Substitutions in a minibinder against a bacterial toxin-antitoxin translational repressor

The target is the cytotoxic translational repressor of a bacterial toxin-antitoxin stability system.

Target sequence: MFPPPITVVETATFKNDADSLLGEEERLELITSLARNPEAGKVMPGTGGVRKLRFARAHEGKSGGYRVIYYFYNEDMPLFALMLYPKNAKCSLTQGERNALKQLARELIDSYNPR

Starting binder sequence: MTRDELARAIMRAYRRLGDPPDGPLNPGVLVLVAEVAMRTGVSFEETRANVPYAARRLREELRRERQ

In silico complex, binder last:
């Protein structure tokens, strides 16, 4: 018996970043990696469970990698790929960004677990 | 930020999706709200409250563009 595949939902922001920063093969590799190991990223404080994962380019070392911001609660919900940026472009999310992500996480749980 | 400025931000987010999600419980709508809130600094709740206004504005714009 195999576990069901995890659905990955890409936000408009993530799609635009991935189109700009990744080739199609790298994007598939990233999505597959998230689907196979959704808890690989570390939870960021103040975000209600949003995770940050380092993703390395296939033909470059880890120093040329990316940060992937995503939300995964459990296998009963899709994994949400929220943002993608190069390692050197952004050190951390602002407090406003963290607050918005926290509210999103709460709303996603409520809408998927209405009871 | 004015209501019209926020509505335009929401409309831009919808346009980027190509086939935008519909319905108040659709996870894609909730993610769109969060994206706009992050970009504008407006709260999630205020952004969410303006989705119906922005959607009406967007339908009007798309109608004109198809003429």
């Amino acid at each position: 018996m195999f576990p069901p595949p995890i659905t990955v939902v890409e936000t408009a922001t993530f799609k635009n970043d991935a189109d700009s920063l990744l080739g199609e093969e790298e994007r598939l590799e990233l999505i597959t990696s998230l689907a196979r190991n959704p808890e690989a990223g570390k939870v960021m404080p103040g975000t209600g469970g949003v995770r940050k994962l380092r993703f390395a380019r296939a033909h470059e070392g880890k120093s040329g990698g990316y940060r992937v911001i995503y939300y995964f609660y459990n296998e009963d919900m899709p994994l949400f790929a929220l943002m993608l940026y190069p390692k050197n472009a952004k050190c951390s999310l602002t407090q406003g960004e963290r607050n918005a992500l926290k509210q999103l996480a709460r709303e996603l749980i409520d809408s998927y677990n209405p009871r | 930020m004015t209501r019209d400025e926020l509505a335009r931000a929401i409309m831009r987010a919808y346009r980027r999706l190509g086939d935008p999600p519909d319905g108040p419980l659709n996870p894609g709508v909730l993610v769109l709200v969060a994206e706009v809130a992050m970009r504008t600094g407006v709260s999630f709740e205020e952004t969410r409250a303006n989705v119906p206004y922005a959607a009406r504005r967007l339908r009007e714009e798309l109608r004109r563009e198809r003429q």

All structures and binding effects here are predictions, not measurements, and may be mistaken.

(1) The starting binder serves as the parent sequence, and the first mutant changes M to W at position 38, in helix 2. This methionine rests against target residues M83, E97 and L101. Predicted binding is reduced, and the mutant cannot be placed reliably on the target. The rigid indole is probably too bulky for a site that accommodates a slender, flexible chain.

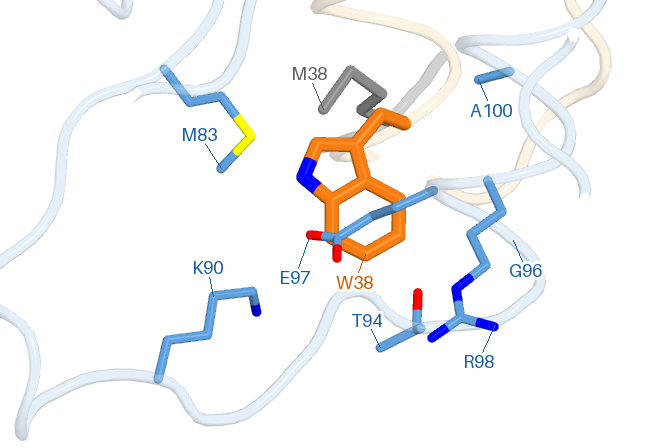
M to W at position 38, overlaid on the parent's pose, with the old side chain in gray, the new one in orange and target residues, including M83 and E97, in blue. In every panel, a dashed line is a polar contact in that particular model; the text follows the consensus of the predictions, so the two can differ.

(2) In helix 3, the change is F to R at position 44, where the phenyl ring lies against Q103, L104 and E107 of a target helix. The mutant ranks worse and has no well-defined binding mode. Arginine could in principle pair with target E107, but that possibility does not appear to make up for removing the ring from L104.

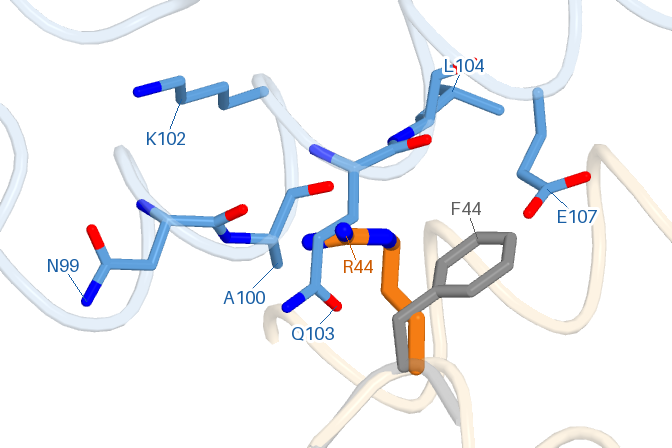
F to R at position 44, overlaid on the parent's pose, near target Q103, L104 and E107.

(3) This mutant changes E to Y at position 35, a helix 2 residue that forms a hydrogen bond with target T11. Computed binding goes down. With the modelled complex uncertain, no contacts can be assigned to the tyrosine, but its ring may hold the hydroxyl too far out to reproduce the glutamate's bond.

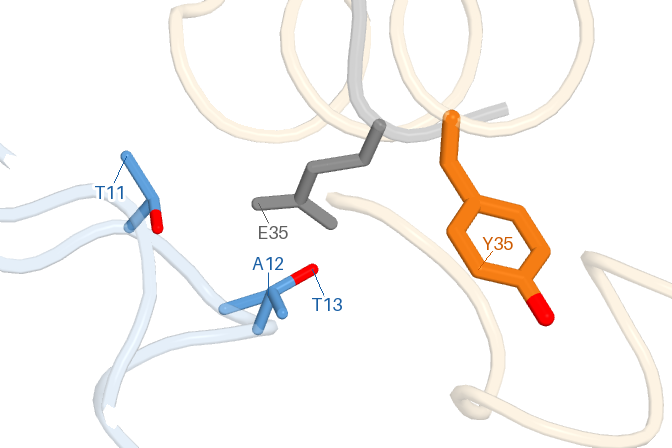
E to Y at position 35, with target T11, A12 and T13.

(4) A change of F to I at position 44 puts an aliphatic side chain in place of the ring that meets target Q103, L104 and E107. Predicted affinity falls, and no dependable bound arrangement emerges. Hydrophobicity alone seems insufficient here, perhaps because the shorter, branched isoleucine covers less of the target helix.

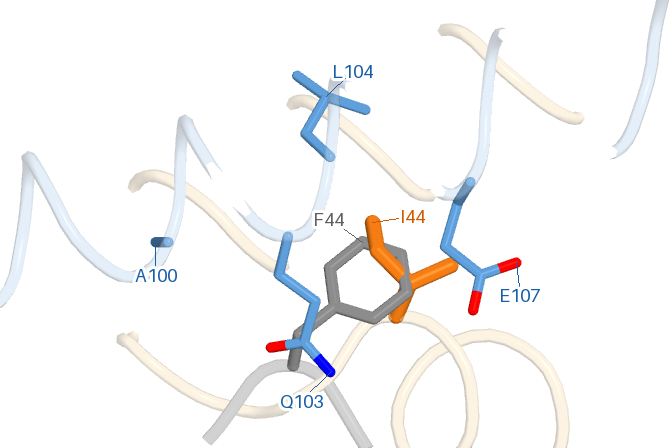
F to I at position 44, beside target A100, Q103, L104 and E107.

(5) The same ring, in contact with target Q103, L104 and E107, is replaced in the change of F to T at position 44. This mutant ranks worse than the parent sequence, and its placement is unresolved. Being small and partly polar, threonine probably buries little of the surface that phenylalanine covers. The binder keeps F44.

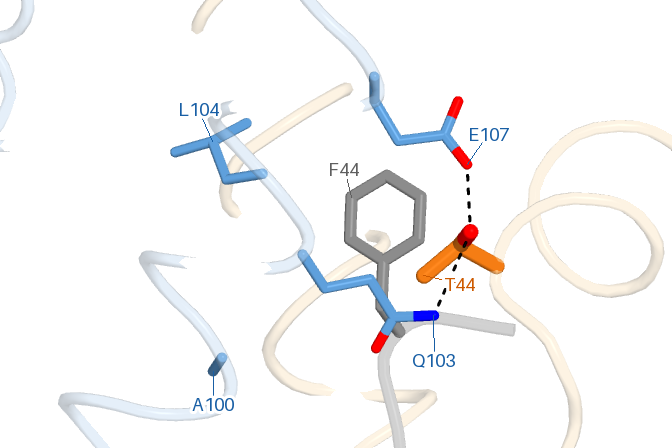
F to T at position 44, beside target A100, Q103, L104 and E107.

(6) Changing E to N at position 35 exchanges the hydrogen-bond partner of target T11 for a neutral amide. The result is reduced predicted binding, without a trustworthy model of the complex. Asparagine can form hydrogen bonds too, so its shorter reach or its lack of charge may be responsible.

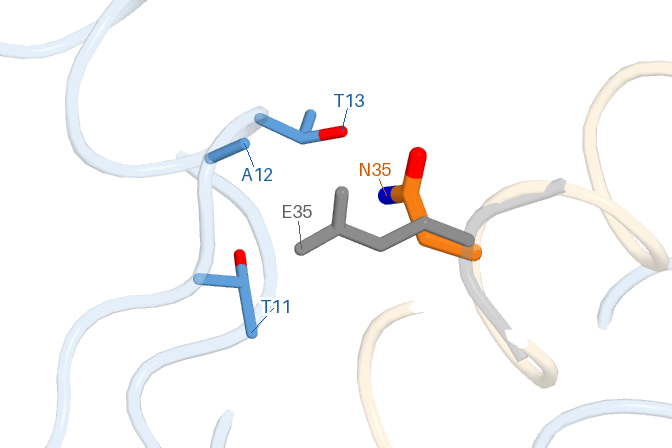
E to N at position 35, overlaid on the parent's pose, with target T11, A12 and T13.

(7) With E to G at position 35, the side chain that bonds to target T11 is removed altogether. Predicted affinity falls, and the binder has no clear orientation on the target. Besides giving up the polar contact, glycine may loosen helix 2, since its flexible backbone makes a helix more costly to form. E35 stays in the parent sequence.

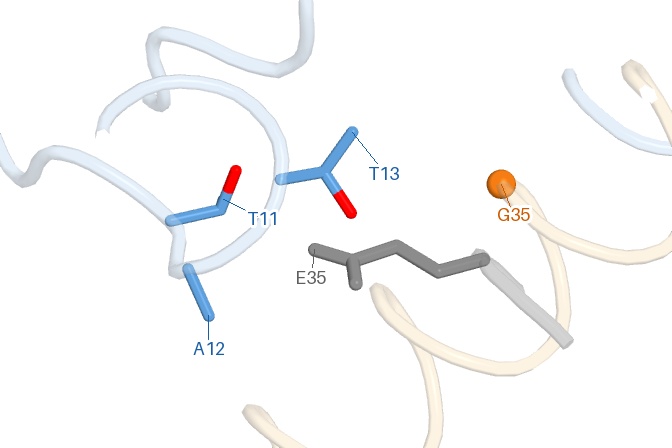
E to G at position 35, with target T11, A12 and T13.

(8) One turn earlier in helix 2, the change is V to G at position 31. The valine touches both T11 and L104 of the target. Computed binding goes down, leaving the bound geometry uncertain. The likely cost is an empty space between these two parts of the target, possibly compounded by a less stable binder helix.

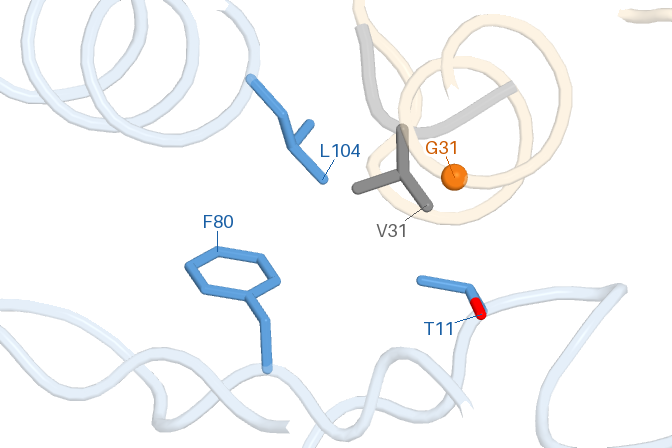
V to G at position 31, with target T11, F80 and L104.

(9) This mutant changes L to M at position 32, where the helix 2 leucine makes no consistent contact with the target. Predicted binding is improved. The methionine only grazes target T13, while binder P27 gains a contact with target L108. So light a touch hardly explains the result, and a small adjustment in how helix 2 sits may contribute. The mutant becomes the parent sequence.

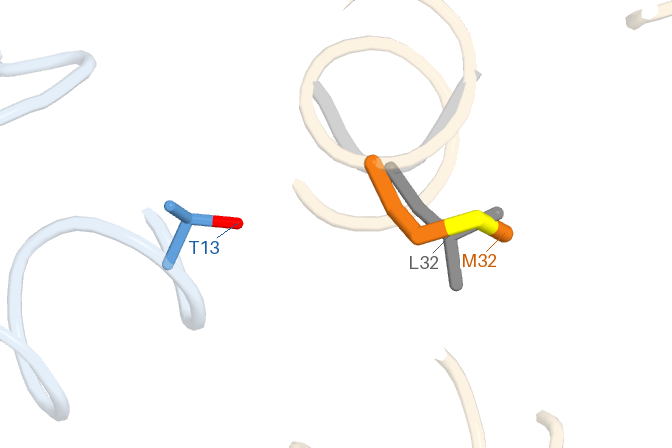
L to M at position 32, near target T13, with the previous binder overlaid on the mutant's pose.

(10) In the parent sequence carrying M32, binder V31 is nestled among target T11, T13, L82 and L104. The change is V to L at position 31. Predicted affinity falls sharply, and the complex is no longer modelled with any certainty. Since glycine is also unfavorable, the site appears closely matched to valine, with little room for a longer side chain.

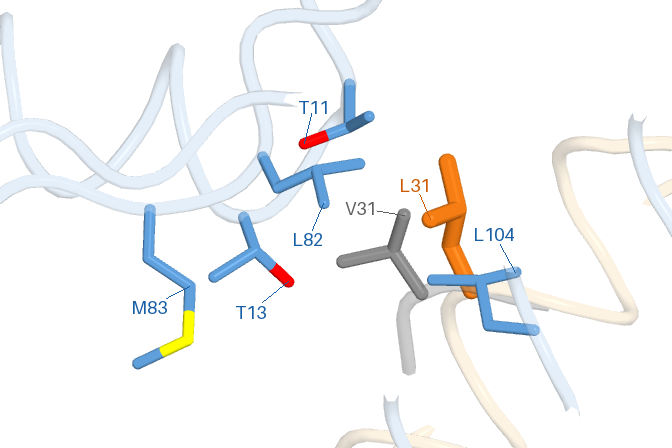
V to L at position 31, among target T11, T13, L82, M83 and L104.

(11) A change of A to L at position 34 enlarges a helix 2 residue whose methyl group touches target L104. The mutant ranks worse. Leucine reaches target A100 and L101 as well as L104, but binder V31 loses its own contact with L104. The larger side chain may prop the helix away from the target, so that added contacts at one position spoil the fit at another.

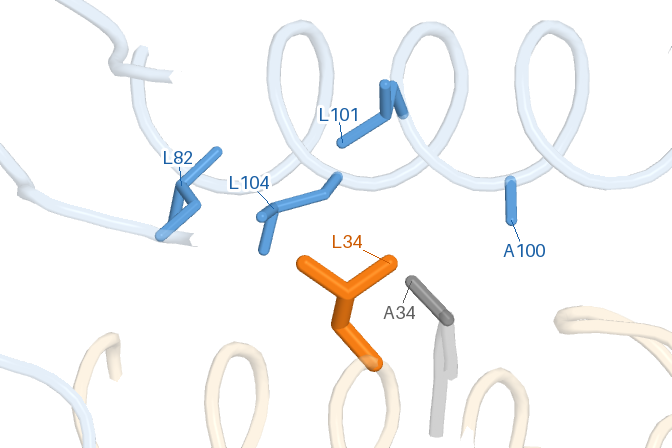
A to L at position 34, with target L82, A100, L101 and L104.

(12) The alanine against target L104 is next replaced by a β-branched residue, in the change of A to V at position 34. Computed binding goes down steeply, and no reliable docking arrangement is found. As with leucine, crowding is the likely cause, and branching next to the backbone may be especially hard to accommodate in a closely packed helix. The binder retains A34.

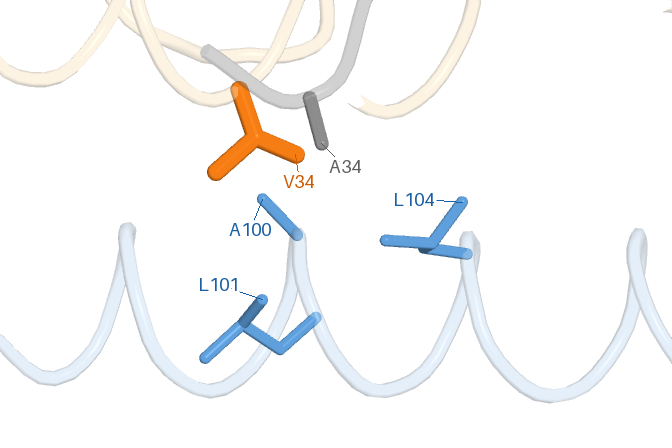
A to V at position 34, facing target A100, L101 and L104.

(13) In helix 3, the mutant changes R to V at position 48, where arginine forms a salt bridge with target E107. Predicted binding is greatly reduced, and the binder's position becomes uncertain. Valine has neither the charge nor the length to engage the glutamate, which suggests that the ion pair helps to anchor helix 3.

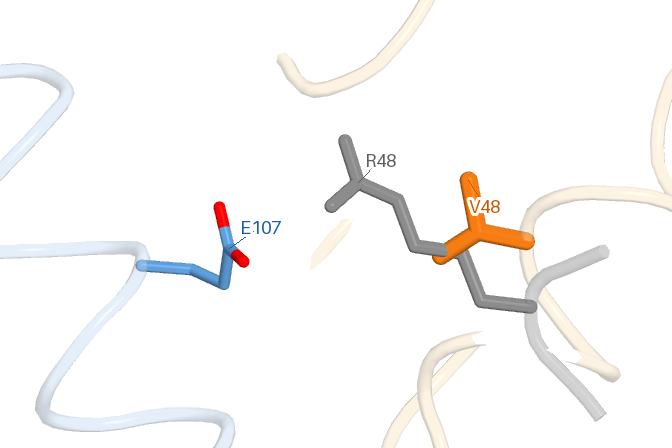
R to V at position 48, opposite target E107.

(14) The change of V to G at position 31 is now made in the parent sequence carrying M32, where valine contacts target T11, T13, L82 and L104. The mutant ranks far worse and lacks a settled binding mode. A cavity is again the probable reason. The drop may be larger than in mutant 8 because this parent has more to lose.

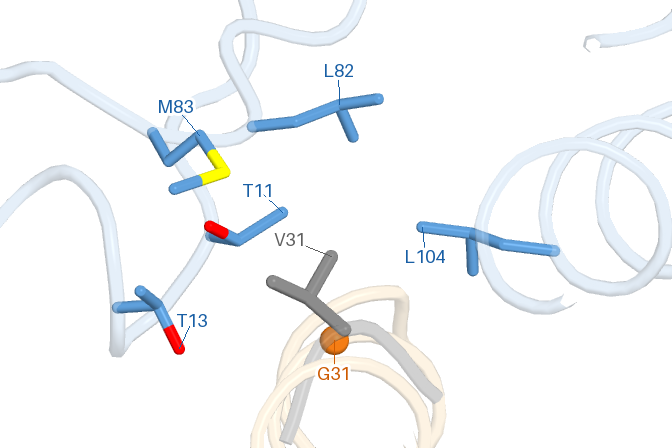
V to G at position 31 in the M32 background, among target T11, T13, L82, M83 and L104.

(15) Changing M to K at position 38 introduces a positive charge where methionine lies against target M83, E97 and L101. There is a large fall in predicted affinity, and the lysine's contacts cannot be established. Although target E97 offers an opposite charge, placing an ammonium group beside the nonpolar M83 and L101 probably costs more than that pairing could return.

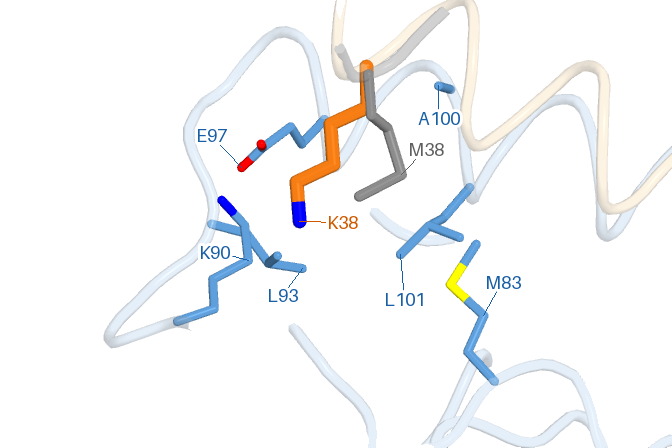
M to K at position 38, overlaid on the parent's pose, near target M83, E97 and L101.

(16) With M to Y at position 38, a phenol replaces the flexible chain that meets target M83, E97 and L101. Computed binding goes down markedly, with no credible bound structure. Taken with tryptophan and lysine, this result suggests a site that prefers a side chain both nonpolar and narrow. M38 remains in the parent sequence.

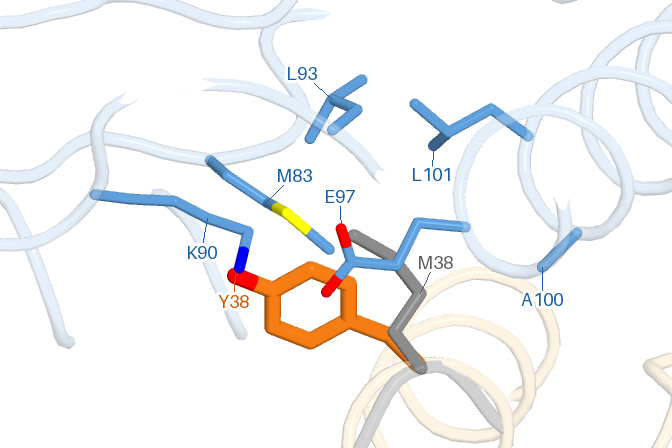
M to Y at position 38, overlaid on the parent's pose, near target M83, E97 and L101.

(17) Near the start of helix 2, the change is G to D at position 28. The glycine has no persistent contact with the target. Predicted affinity rises substantially. Aspartate sits against target A12 and forms a hydrogen bond to its backbone. Binder R16 also gains a backbone hydrogen bond with target N16, while binder P27 loses contact with target L108. Because A12 begins a target helix, the carboxylate plausibly caps an exposed backbone NH, a setting well suited to a negative charge. The new parent sequence carries D28 and M32.

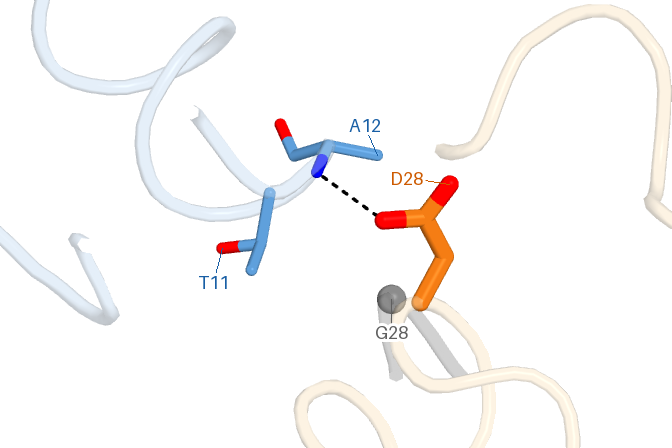
G to D at position 28, with target T11 and A12.

(18) This mutant changes D to L at position 19, in the loop after helix 1, where aspartate has no regular partner on the target. Predicted binding is greatly improved. Leucine settles against target A12, binder L17 picks up contacts with target A12 and N16, and binder P27 again meets target L108. The hydrogen bond between binder R16 and target N16 is lost. A nonpolar loop residue probably lets the binder close around A12 without burying an unpaired charge. The change is kept.

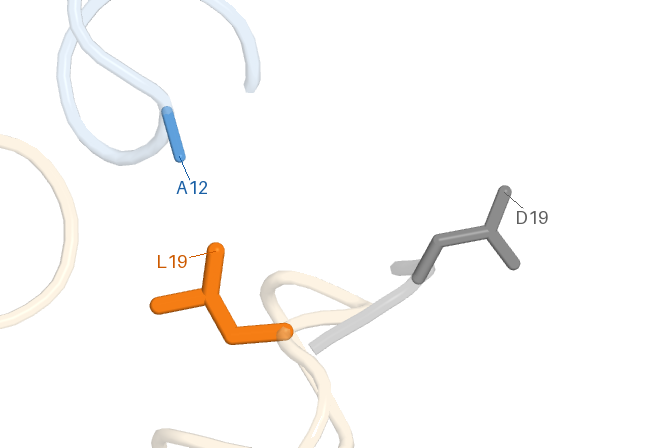
D to L at position 19, beside target A12, with the previous binder overlaid on the mutant's pose.

The best-ranked sequence is mutant 18, which combines L to M at position 32, G to D at position 28 and D to L at position 19. It ranks far better than the starting binder, and its interface is predicted with confidence.

Final binder sequence: MTRDELARAIMRAYRRLGLPPDGPLNPDVLVMVAEVAMRTGVSFEETRANVPYAARRLREELRRERQ

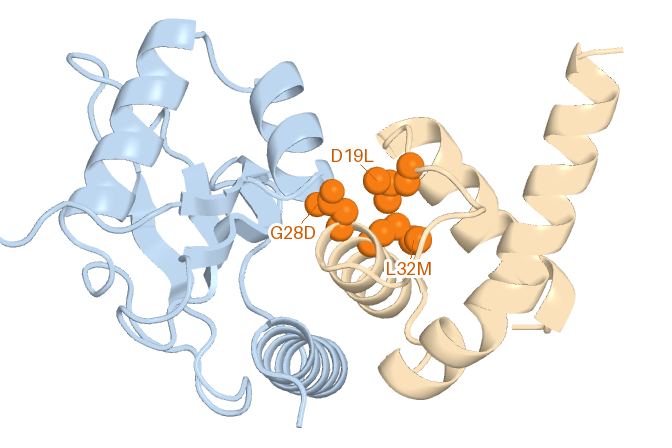
The whole final complex, with the target in pale blue, the binder in pale orange and the changed side chains L19, D28 and M32 as orange spheres.

The predictions favor a binder whose helix 2 presents closely fitted nonpolar side chains: valine at position 31 against target T11, T13, L82 and L104, alanine at 34 against L104, and methionine at 38 against M83, E97 and L101. Binder P27 and L30 extend this face toward target F80, L108 and E107, although neither is varied. On helix 3, the preferred residues are phenylalanine at 44, covering the target helix from A100 to E107, and arginine at 48, paired with E107.

Around target A12, the predictions favor a backbone hydrogen-bond acceptor at binder position 28 and nonpolar cover from leucine at 19, supported by L17. Methionine at 32 is preferred to leucine for less evident reasons. Glutamate at 35 outranks tyrosine, asparagine and glycine in the starting background, but in the final model it lies near the like-charged target D17 and shows no bond to T11, so its role there is uncertain.

The changes to avoid, on these predictions, are added bulk at binder positions 31 and 34, glycine at 31, an aromatic ring or a positive charge at 38, and loss of the ring at 44 or the salt bridge at 48. Computed binding goes up when that core is left intact and previously unengaged positions supply contacts around target A12 and T13.